The target is the RutC family protein STK_08110.

Target sequence: METVFTEKAPKPVGPYSQAIKVGNTLYVSGQIPIDPRTNEIVKGDIKVQTRQVLDNIKEIVKAAGFSLSDVAMAFVFLKDMNMFNDFNSVYAEYFKDKPPARVTVEVSRLPKDALIEIAVICSKG

Starting minibinder sequence: SLLDELIRLYRELENAHDPFAAYLLNNYTDETKAAADAYIDAARDILQDARDLVYDAEDDPKVDLDKAIRKSRALRRKFERAKRRALQ

The two are predicted to dock like this:
Amino acid sequence: METVFTEKAPKPVGPYSQAIKVGNTLYVSGQIPIDPRTNEIVKGDIKVQTRQVLDNIKEIVKAAGFSLSDVAMAFVFLKDMNMFNDFNSVYAEYFKDKPPARVTVEVSRLPKDALIEIAVICSKG
Amino acid sequence: SLLDELIRLYRELENAHDPFAAYLLNNYTDETKAAADAYIDAARDILQDARDLVYDAEDDPKVDLDKAIRKSRALRRKFERAKRRALQ
Repeated sequence: METVFTEKAPKPVGPYSQAIKVGNTLYVSGQIPIDPRTNEIVKGDIKVQTRQVLDNIKEIVKAAGFSLSDVAMAFVFLKDMNMFNDFNSVYAEYFKDKPPARVTVEVSRLPKDALIEIAVICSKG
Repeated sequence: SLLDELIRLYRELENAHDPFAAYLLNNYTDETKAAADAYIDAARDILQDARDLVYDAEDDPKVDLDKAIRKSRALRRKFERAKRRALQ
């Protein structure tokens, strides 16, 4: 097992890693829309927050030697399913060709009252 | 206010970006994907820079808002160039 860390994504604030690499598989912890430069939730609507989450994921996978094209599965947690279309329009910018498998659910509450959290699993095989 | 103008410039940029990105993604083929990807990457950086100008201005009352607005307008021009390149 190999722990992944980059300064270009939010630092862990608890007992978890940004990601764990096992062979050709990468497990990326759920990202909320924290700006790693300010360590605060970005101000804005679901589109702004989705961009920050996916940028955080992109930096973490890059630090591990992966790319977004290696994402096989995405778990999406939305505060409000009425935000799905706006979330999805931004998501499509990051997963343009051959998108990963995906689960999307509505949740009662996310850390720091974020509107969205996304976790991904990547595979090079 | 000048802060409201800066926020408005960012919002206008996002409103110009979103439908164009949707257009490119609806026409995403082996022949067009290189240009679409180049635009998406450039636009992402431009949008982030424009949003950062807003955040910095909201968090620090010492920020020179006239300078931030000039930078935001320059980012809009950079965006328009990226959009034109993607249509070639």

All structures and binding effects described here are computed predictions, not measurements.

## Trial 1: R44I and Y55H

Binder Arg44 forms a salt bridge with target Asp55 and a hydrogen bond with Tyr94, while binder Tyr55 hydrogen-bonds to the backbone of target Lys43. What do R44I and Y55H do together?

Result: The modelled interface deteriorates sharply, and the binder cannot be placed reliably. Lost polar contacts may contribute, but neither mutation can be singled out.

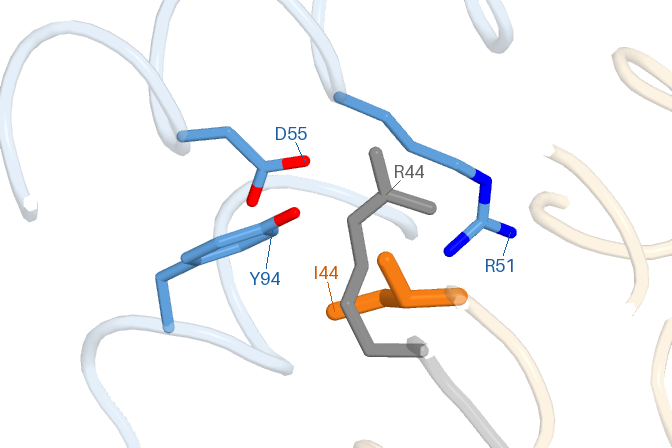
R44I overlaid on the earlier pose, with the old side chain gray, the new one orange, and target Arg51, Asp55 and Tyr94 blue. The close-ups each come from a single predicted structure, whose polar contacts are dashed; the text goes by what most predictions agree on, which may be fewer bonds.

## Trial 2: L25M and E58S

Binder Leu25 rests against target Ala92, Glu93 and Lys96, and binder Glu58 pairs with target Lys43. How does the starting design respond to L25M and E58S?

Result: The pair is predicted to weaken binding greatly. No dependable pose emerges, so disturbed packing and a missing salt bridge are only possible causes.

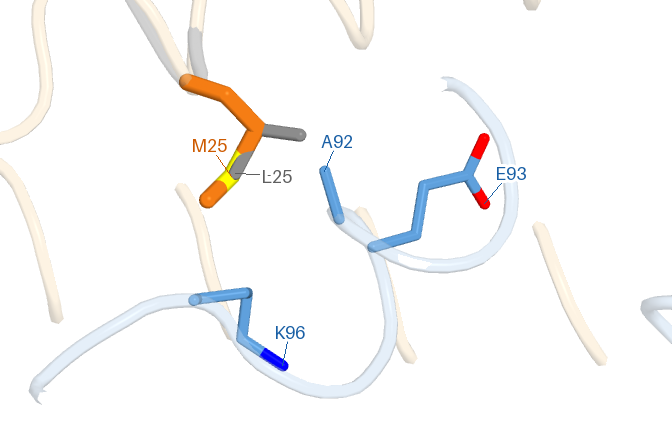
L25M overlaid on the earlier pose, beside target Ala92, Glu93 and Lys96.

## Trial 3: D52Y

Binder Asp52 forms a salt bridge with target Arg37 and sits near the target's similarly charged Asp35. What follows from D52Y?

Result: The modelled interface improves greatly, making this the best design so far. Tyr52 lies against target Arg37 and hydrogen-bonds to target Gln52. The neutral ring probably adds packing while relieving charge repulsion.

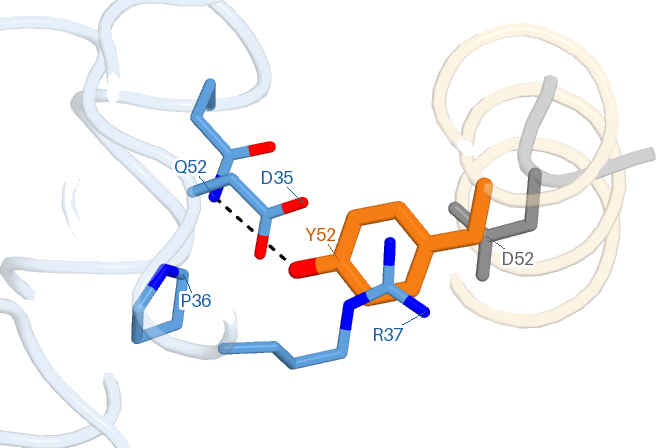
D52Y with target Asp35, Pro36, Arg37 and Gln52.

## Trial 4: R51H and Y52S

Binder Arg51 now bonds with target Gln52 and Asp55, while binder Tyr52 touches target Arg37 and Gln52. How do R51H and Y52S fare?

Result: They are predicted to be strongly deleterious. His51 reaches target Val48 and the Lys43 backbone, but Ser52 only grazes target Arg37. Losing the ring is a plausible cause, though His51 may contribute.

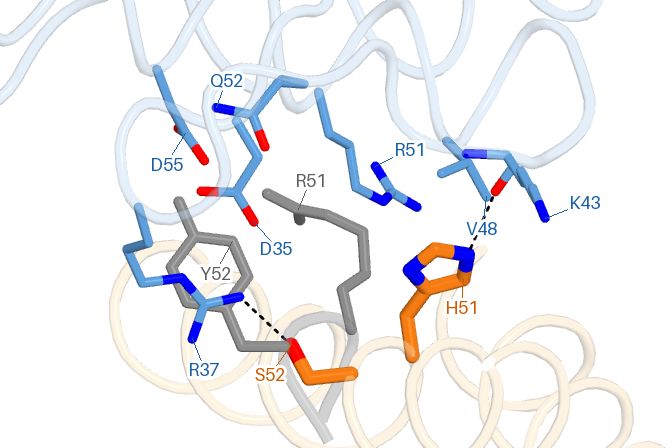
R51H and Y52S with target Arg37, Lys43, Val48, Gln52 and Asp55.

## Trial 5: L47I

Binder Leu47, in the second helix, makes marginal contact with target Arg51. What does L47I do?

Result: Predicted binding weakens substantially. Ile47 has no persistent target contact, and binder Glu14 and Ala21 lose contacts while others form elsewhere. Isoleucine branches closer to the backbone, which may alter how the binder's helices sit together.

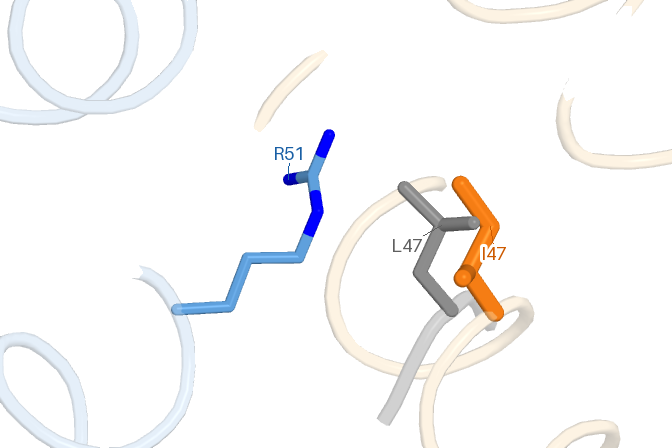
L47I beside target Arg51.

## Trial 6: Y55N and D59R

Binder Tyr55 now lies against target Val42 and Val48 and hydrogen-bonds to Gln52, while binder Asp59 skims target Thr38. What is the effect of Y55N with D59R?

Result: The pair is predicted to strengthen binding and is carried forward. Asn55 still touches target Val42, and Arg59 gains a salt bridge with target Glu40 and a hydrogen bond to the Ile41 backbone. The new charge pairing may outweigh the lost ring, although neither mutation is tested alone.

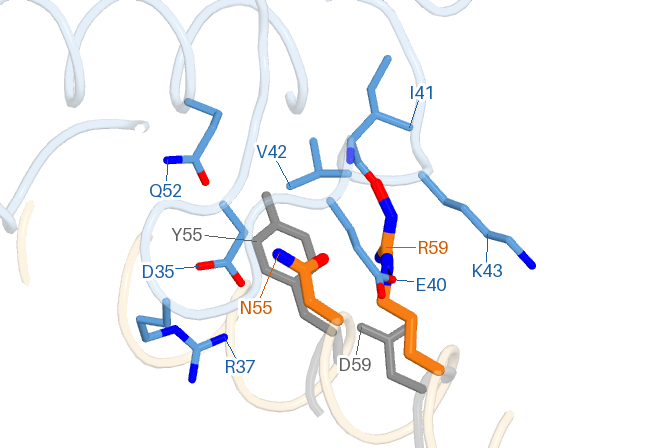
Y55N and D59R with target Glu40, Ile41, Val42 and Gln52.

## Trial 7: L13F

Binder Leu13, in the first helix, has no regular contact with the target. Does L13F matter?

Result: The modelled interface deteriorates markedly. Phe13 also stays off the target, but contacts slip elsewhere, including the salt bridge from binder Asp37 to target Lys96. The bulkier ring may disturb the binder's own packing.

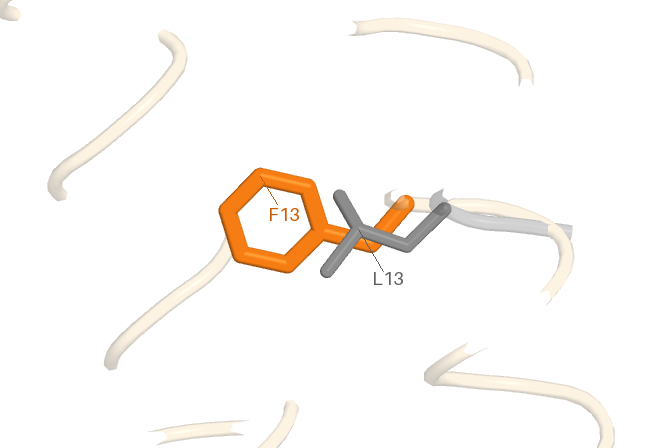
L13F, with no target residue near enough to draw.

## Trial 8: Y28K and R44I

Tyr28, in a binder loop, leans on target Lys96 and Asp97. Binder Arg44 touches target Lys58 and Tyr94, near the positive charges of both lysines. What comes of Y28K with R44I?

Result: A large loss of binding is predicted, with no trustworthy pose. Lys28 might be repelled by target Lys96, but its effect cannot be separated from that of Ile44.

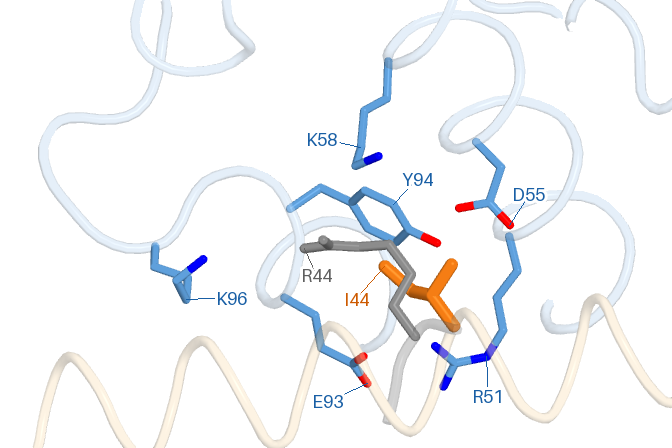
R44I overlaid on the earlier pose, near target Lys58, Tyr94 and Lys96.

## Trial 9: R44L and Q48R

Binder Arg44 still sits by target Lys58, Tyr94 and Lys96, and binder Gln48 hydrogen-bonds to target Asp55. How do R44L and Q48R affect the interface?

Result: The modelled interface improves, and both mutations join the best design so far. Leu44 nestles against target Glu93 and Tyr94, while Arg48 only brushes target Asp55. Leucine plausibly supplies packing without repelling the lysines. The isoleucine variants may differ because of side-chain shape or their accompanying mutations.

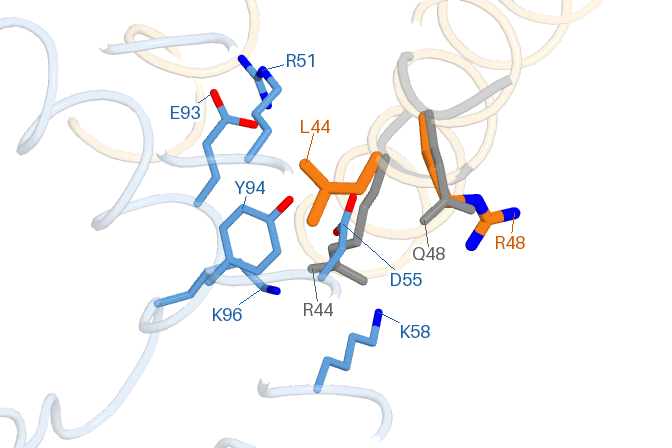
R44L and Q48R with target Asp55, Lys58, Glu93, Tyr94 and Lys96.

## Trial 10: K67E

Binder Lys67, in the third helix, makes no lasting target contact. What does reversing its charge with K67E do?

Result: The mutation is predicted to be roughly neutral and is not kept. Glu67 does not engage the target either, which probably explains the indifference.

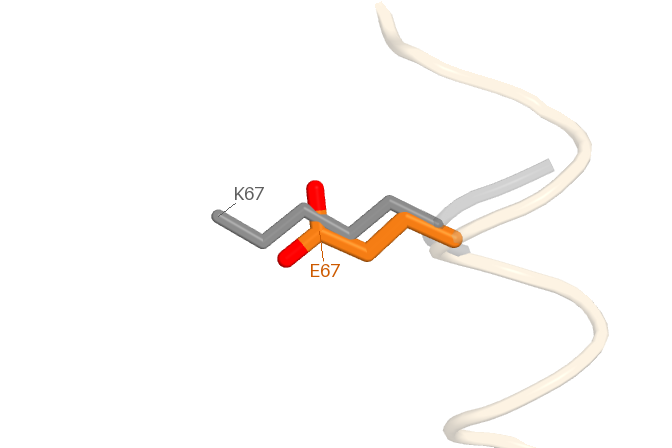
K67E, with no target residue within drawing range.

## Trial 11: L25W and L47W

Binder Leu25 contacts target Ala92, Glu93 and Lys96, whereas binder Leu47 just reaches target Arg51. What happens with L25W and L47W?

Result: Predicted binding falls steeply, and the binder's placement becomes uncertain. One or both tryptophans may fit poorly in spaces that suit leucine.

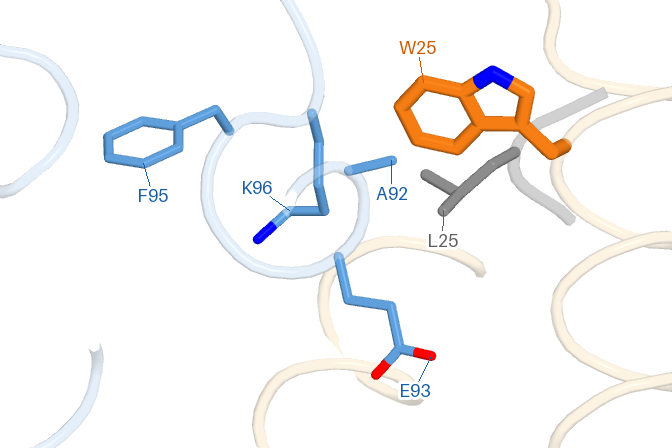
L25W with target Ala92, Glu93, Phe95 and Lys96.

## Trial 12: Y28E and A74R

Binder Tyr28 rests on target Lys96 and Asp97, while Ala74, in the binder's third helix, has no stable target partner. How do Y28E and A74R perform?

Result: The modelled interface deteriorates severely. The pose shifts, and neither new residue holds a target contact. The tyrosine ring may help seat the binder, though an effect of Arg74 cannot be excluded.

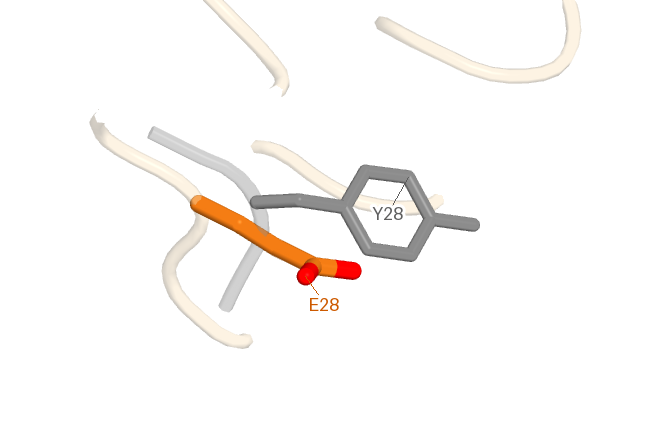
Y28E, with the old binder overlaid on the new pose and no target residue close enough to draw.

## Trial 13: D18W and N55L

Binder Asp18 forms salt bridges with target Lys47 and Arg51, close to the target's acidic Glu93. Binder Asn55 touches target Val42. What do D18W and N55L bring?

Result: They are predicted to weaken binding. Trp18 lies against target Lys47, Ser89 and Val90, and Leu55 keeps the Val42 contact. The added packing may not repay the lost salt bridges, although Leu55 could share the cost.

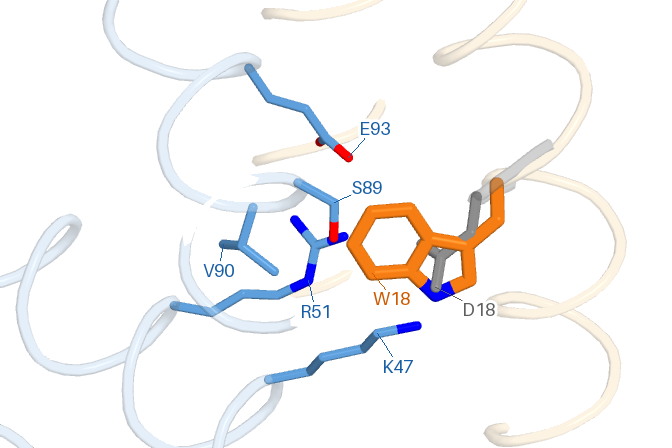
D18W with target Lys47, Arg51, Ser89, Val90 and Glu93.

## Trial 14: A21Y and Y52T

Binder Ala21 touches target Glu93, and binder Tyr52 spans target Asp35, Arg37 and Gln52. Where do A21Y and Y52T lead?

Result: The combination is predicted to be highly deleterious. Tyr21 hydrogen-bonds to the backbone of target Ala92, but binder Leu25 loses its hold on Ala92 and Glu93, and Thr52 scarcely reaches target Arg37. Crowding at position 21 and lost packing at 52 could both matter.

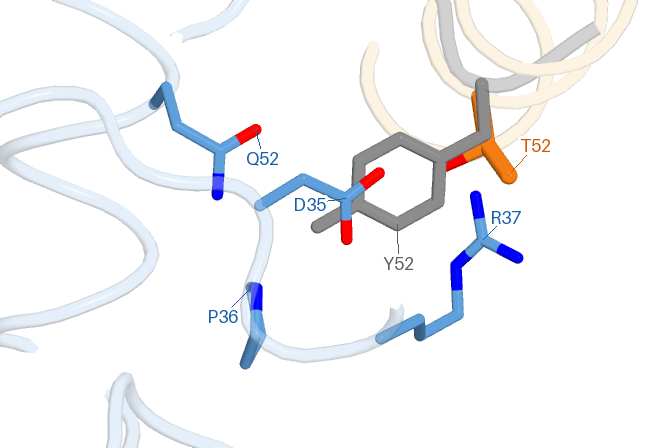
Y52T with target Asp35, Pro36, Arg37 and Gln52.

## Trial 15: R51Q

Binder Arg51 contacts the target's Val48, Arg51 and Gln52 and forms a salt bridge with its Asp55. What does R51Q change?

Result: Predicted binding is about the same, and the arginine stays. Gln51 retains only the Val48 contact, while binder Tyr10 and Glu14 gain polar bonds to target Arg51, perhaps compensating.

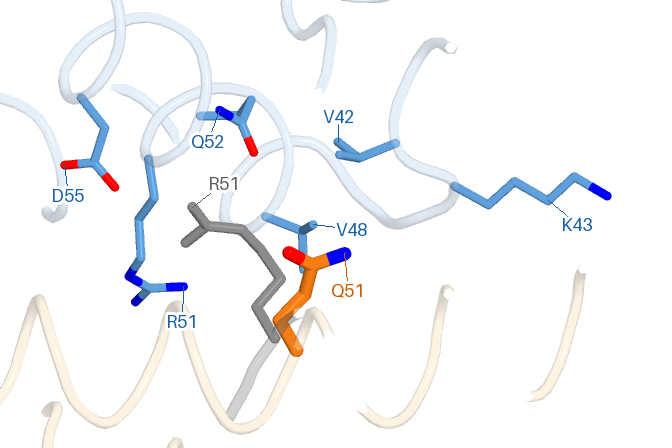
R51Q with target Val48, Arg51, Gln52 and Asp55.

## Trial 16: I40H and D56Q

Binder Ile40 sits against target Glu93 and Lys96, and binder Asp56 pairs with target Arg37 near Asp35. How does the design take I40H with D56Q?

Result: The modelled interface deteriorates greatly. His40 keeps the same neighbours, but Gln56 only skims target Arg37 and Thr38. The missing salt bridge is a likely contributor, with the role of His40 unresolved.

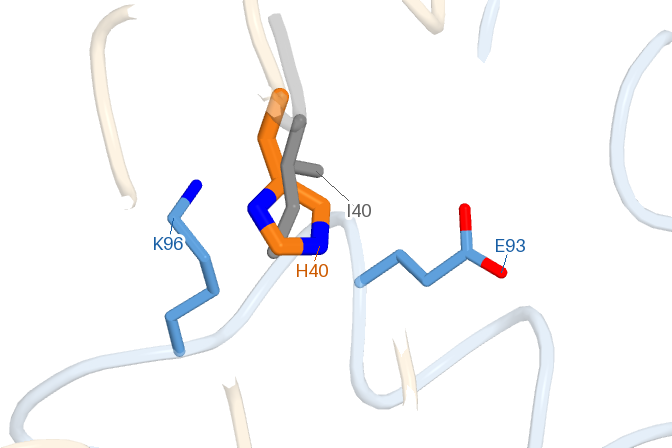
I40H with target Glu93 and Lys96.

## Trial 17: D56G

Binder Asp56 lies near both an opposite charge, target Arg37, and a like one, target Asp35. What does D56G do alone?

Result: It is predicted to weaken binding drastically, leaving no well-defined pose. Glycine cannot form the salt bridge and tends to destabilize helices, so either effect could be responsible.

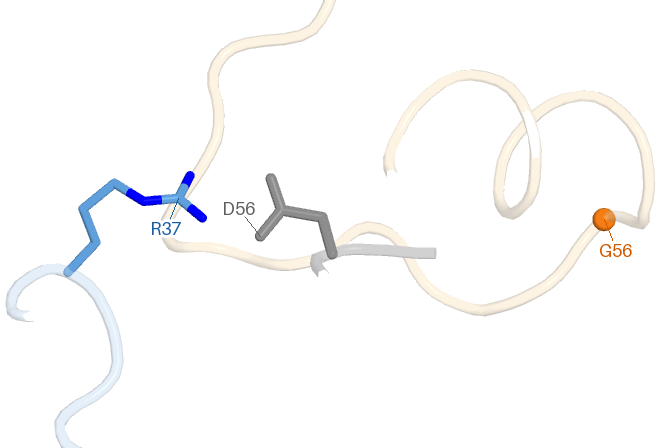
D56G overlaid on the earlier pose, beside target Arg37.

## Trial 18: Y28D and D49E

Binder Tyr28 lies over target Lys96 and Asp97, while binder Asp49 has no consistent target contact. What follows from Y28D and D49E?

Result: The pair is predicted to be strongly deleterious, and no reliable complex emerges. This fits a need for the ring at position 28, although every replacement there comes with a second mutation.

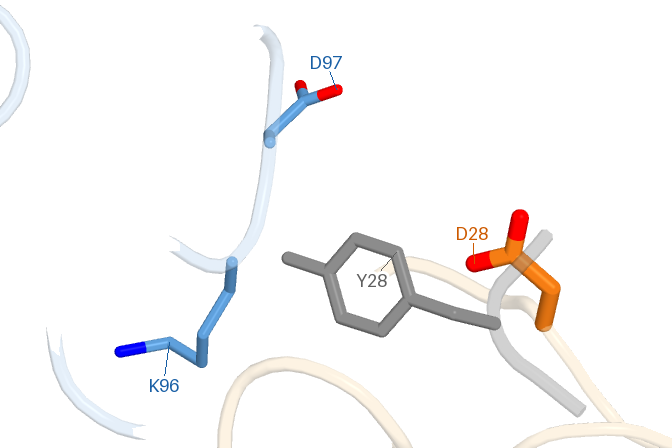
Y28D overlaid on the earlier pose, beside target Lys96 and Asp97.

## What the predictions favor

The best design overall is the variant from trial 9, carrying R44L, Q48R, D52Y, Y55N and D59R. Its predicted binding is far stronger than that of the start.

Final sequence: SLLDELIRLYRELENAHDPFAAYLLNNYTDETKAAADAYIDAALDILRDARYLVNDAERDPKVDLDKAIRKSRALRRKFERAKRRALQ

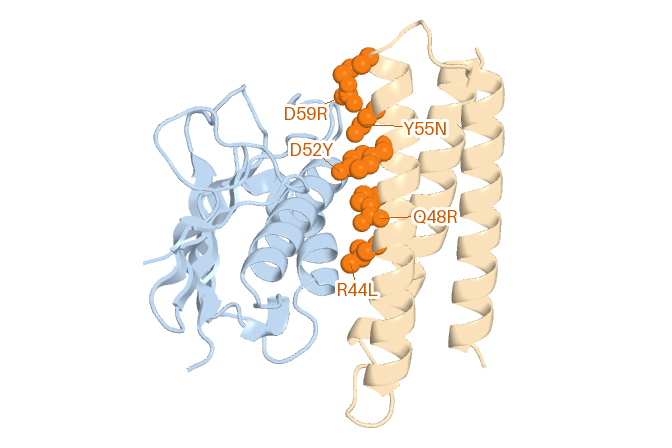
The whole final complex, with the target pale blue, the binder pale orange and side chains that differ from the start as orange spheres.

Along the target loop from Asp35 to Lys43, the predictions favor tyrosine at binder position 52, the only gain traced to a single mutation. They also favor aspartate at 56 facing target Arg37 and, together with Asn55, arginine at 59 near target Glu40.

Against the target stretch from Ala92 to Asp97, they favor nonpolar and aromatic packing from binder Ala21, Leu25, Tyr28, Ile40 and Leu44. Binder Asp18 complements the positive charges of target Lys47 and Arg51. These preferences rest on paired mutations and are less certain. Binder position 51 accepts arginine or glutamine, and 67 tolerates a charge reversal.

The predictions argue against glycine at binder position 56 and, more tentatively, against small polar residues at 52, charged residues at 28 and isoleucine at 44. They also favor keeping binder Leu13 and Leu47, where even conservative mutations are costly despite little or no direct contact with the target.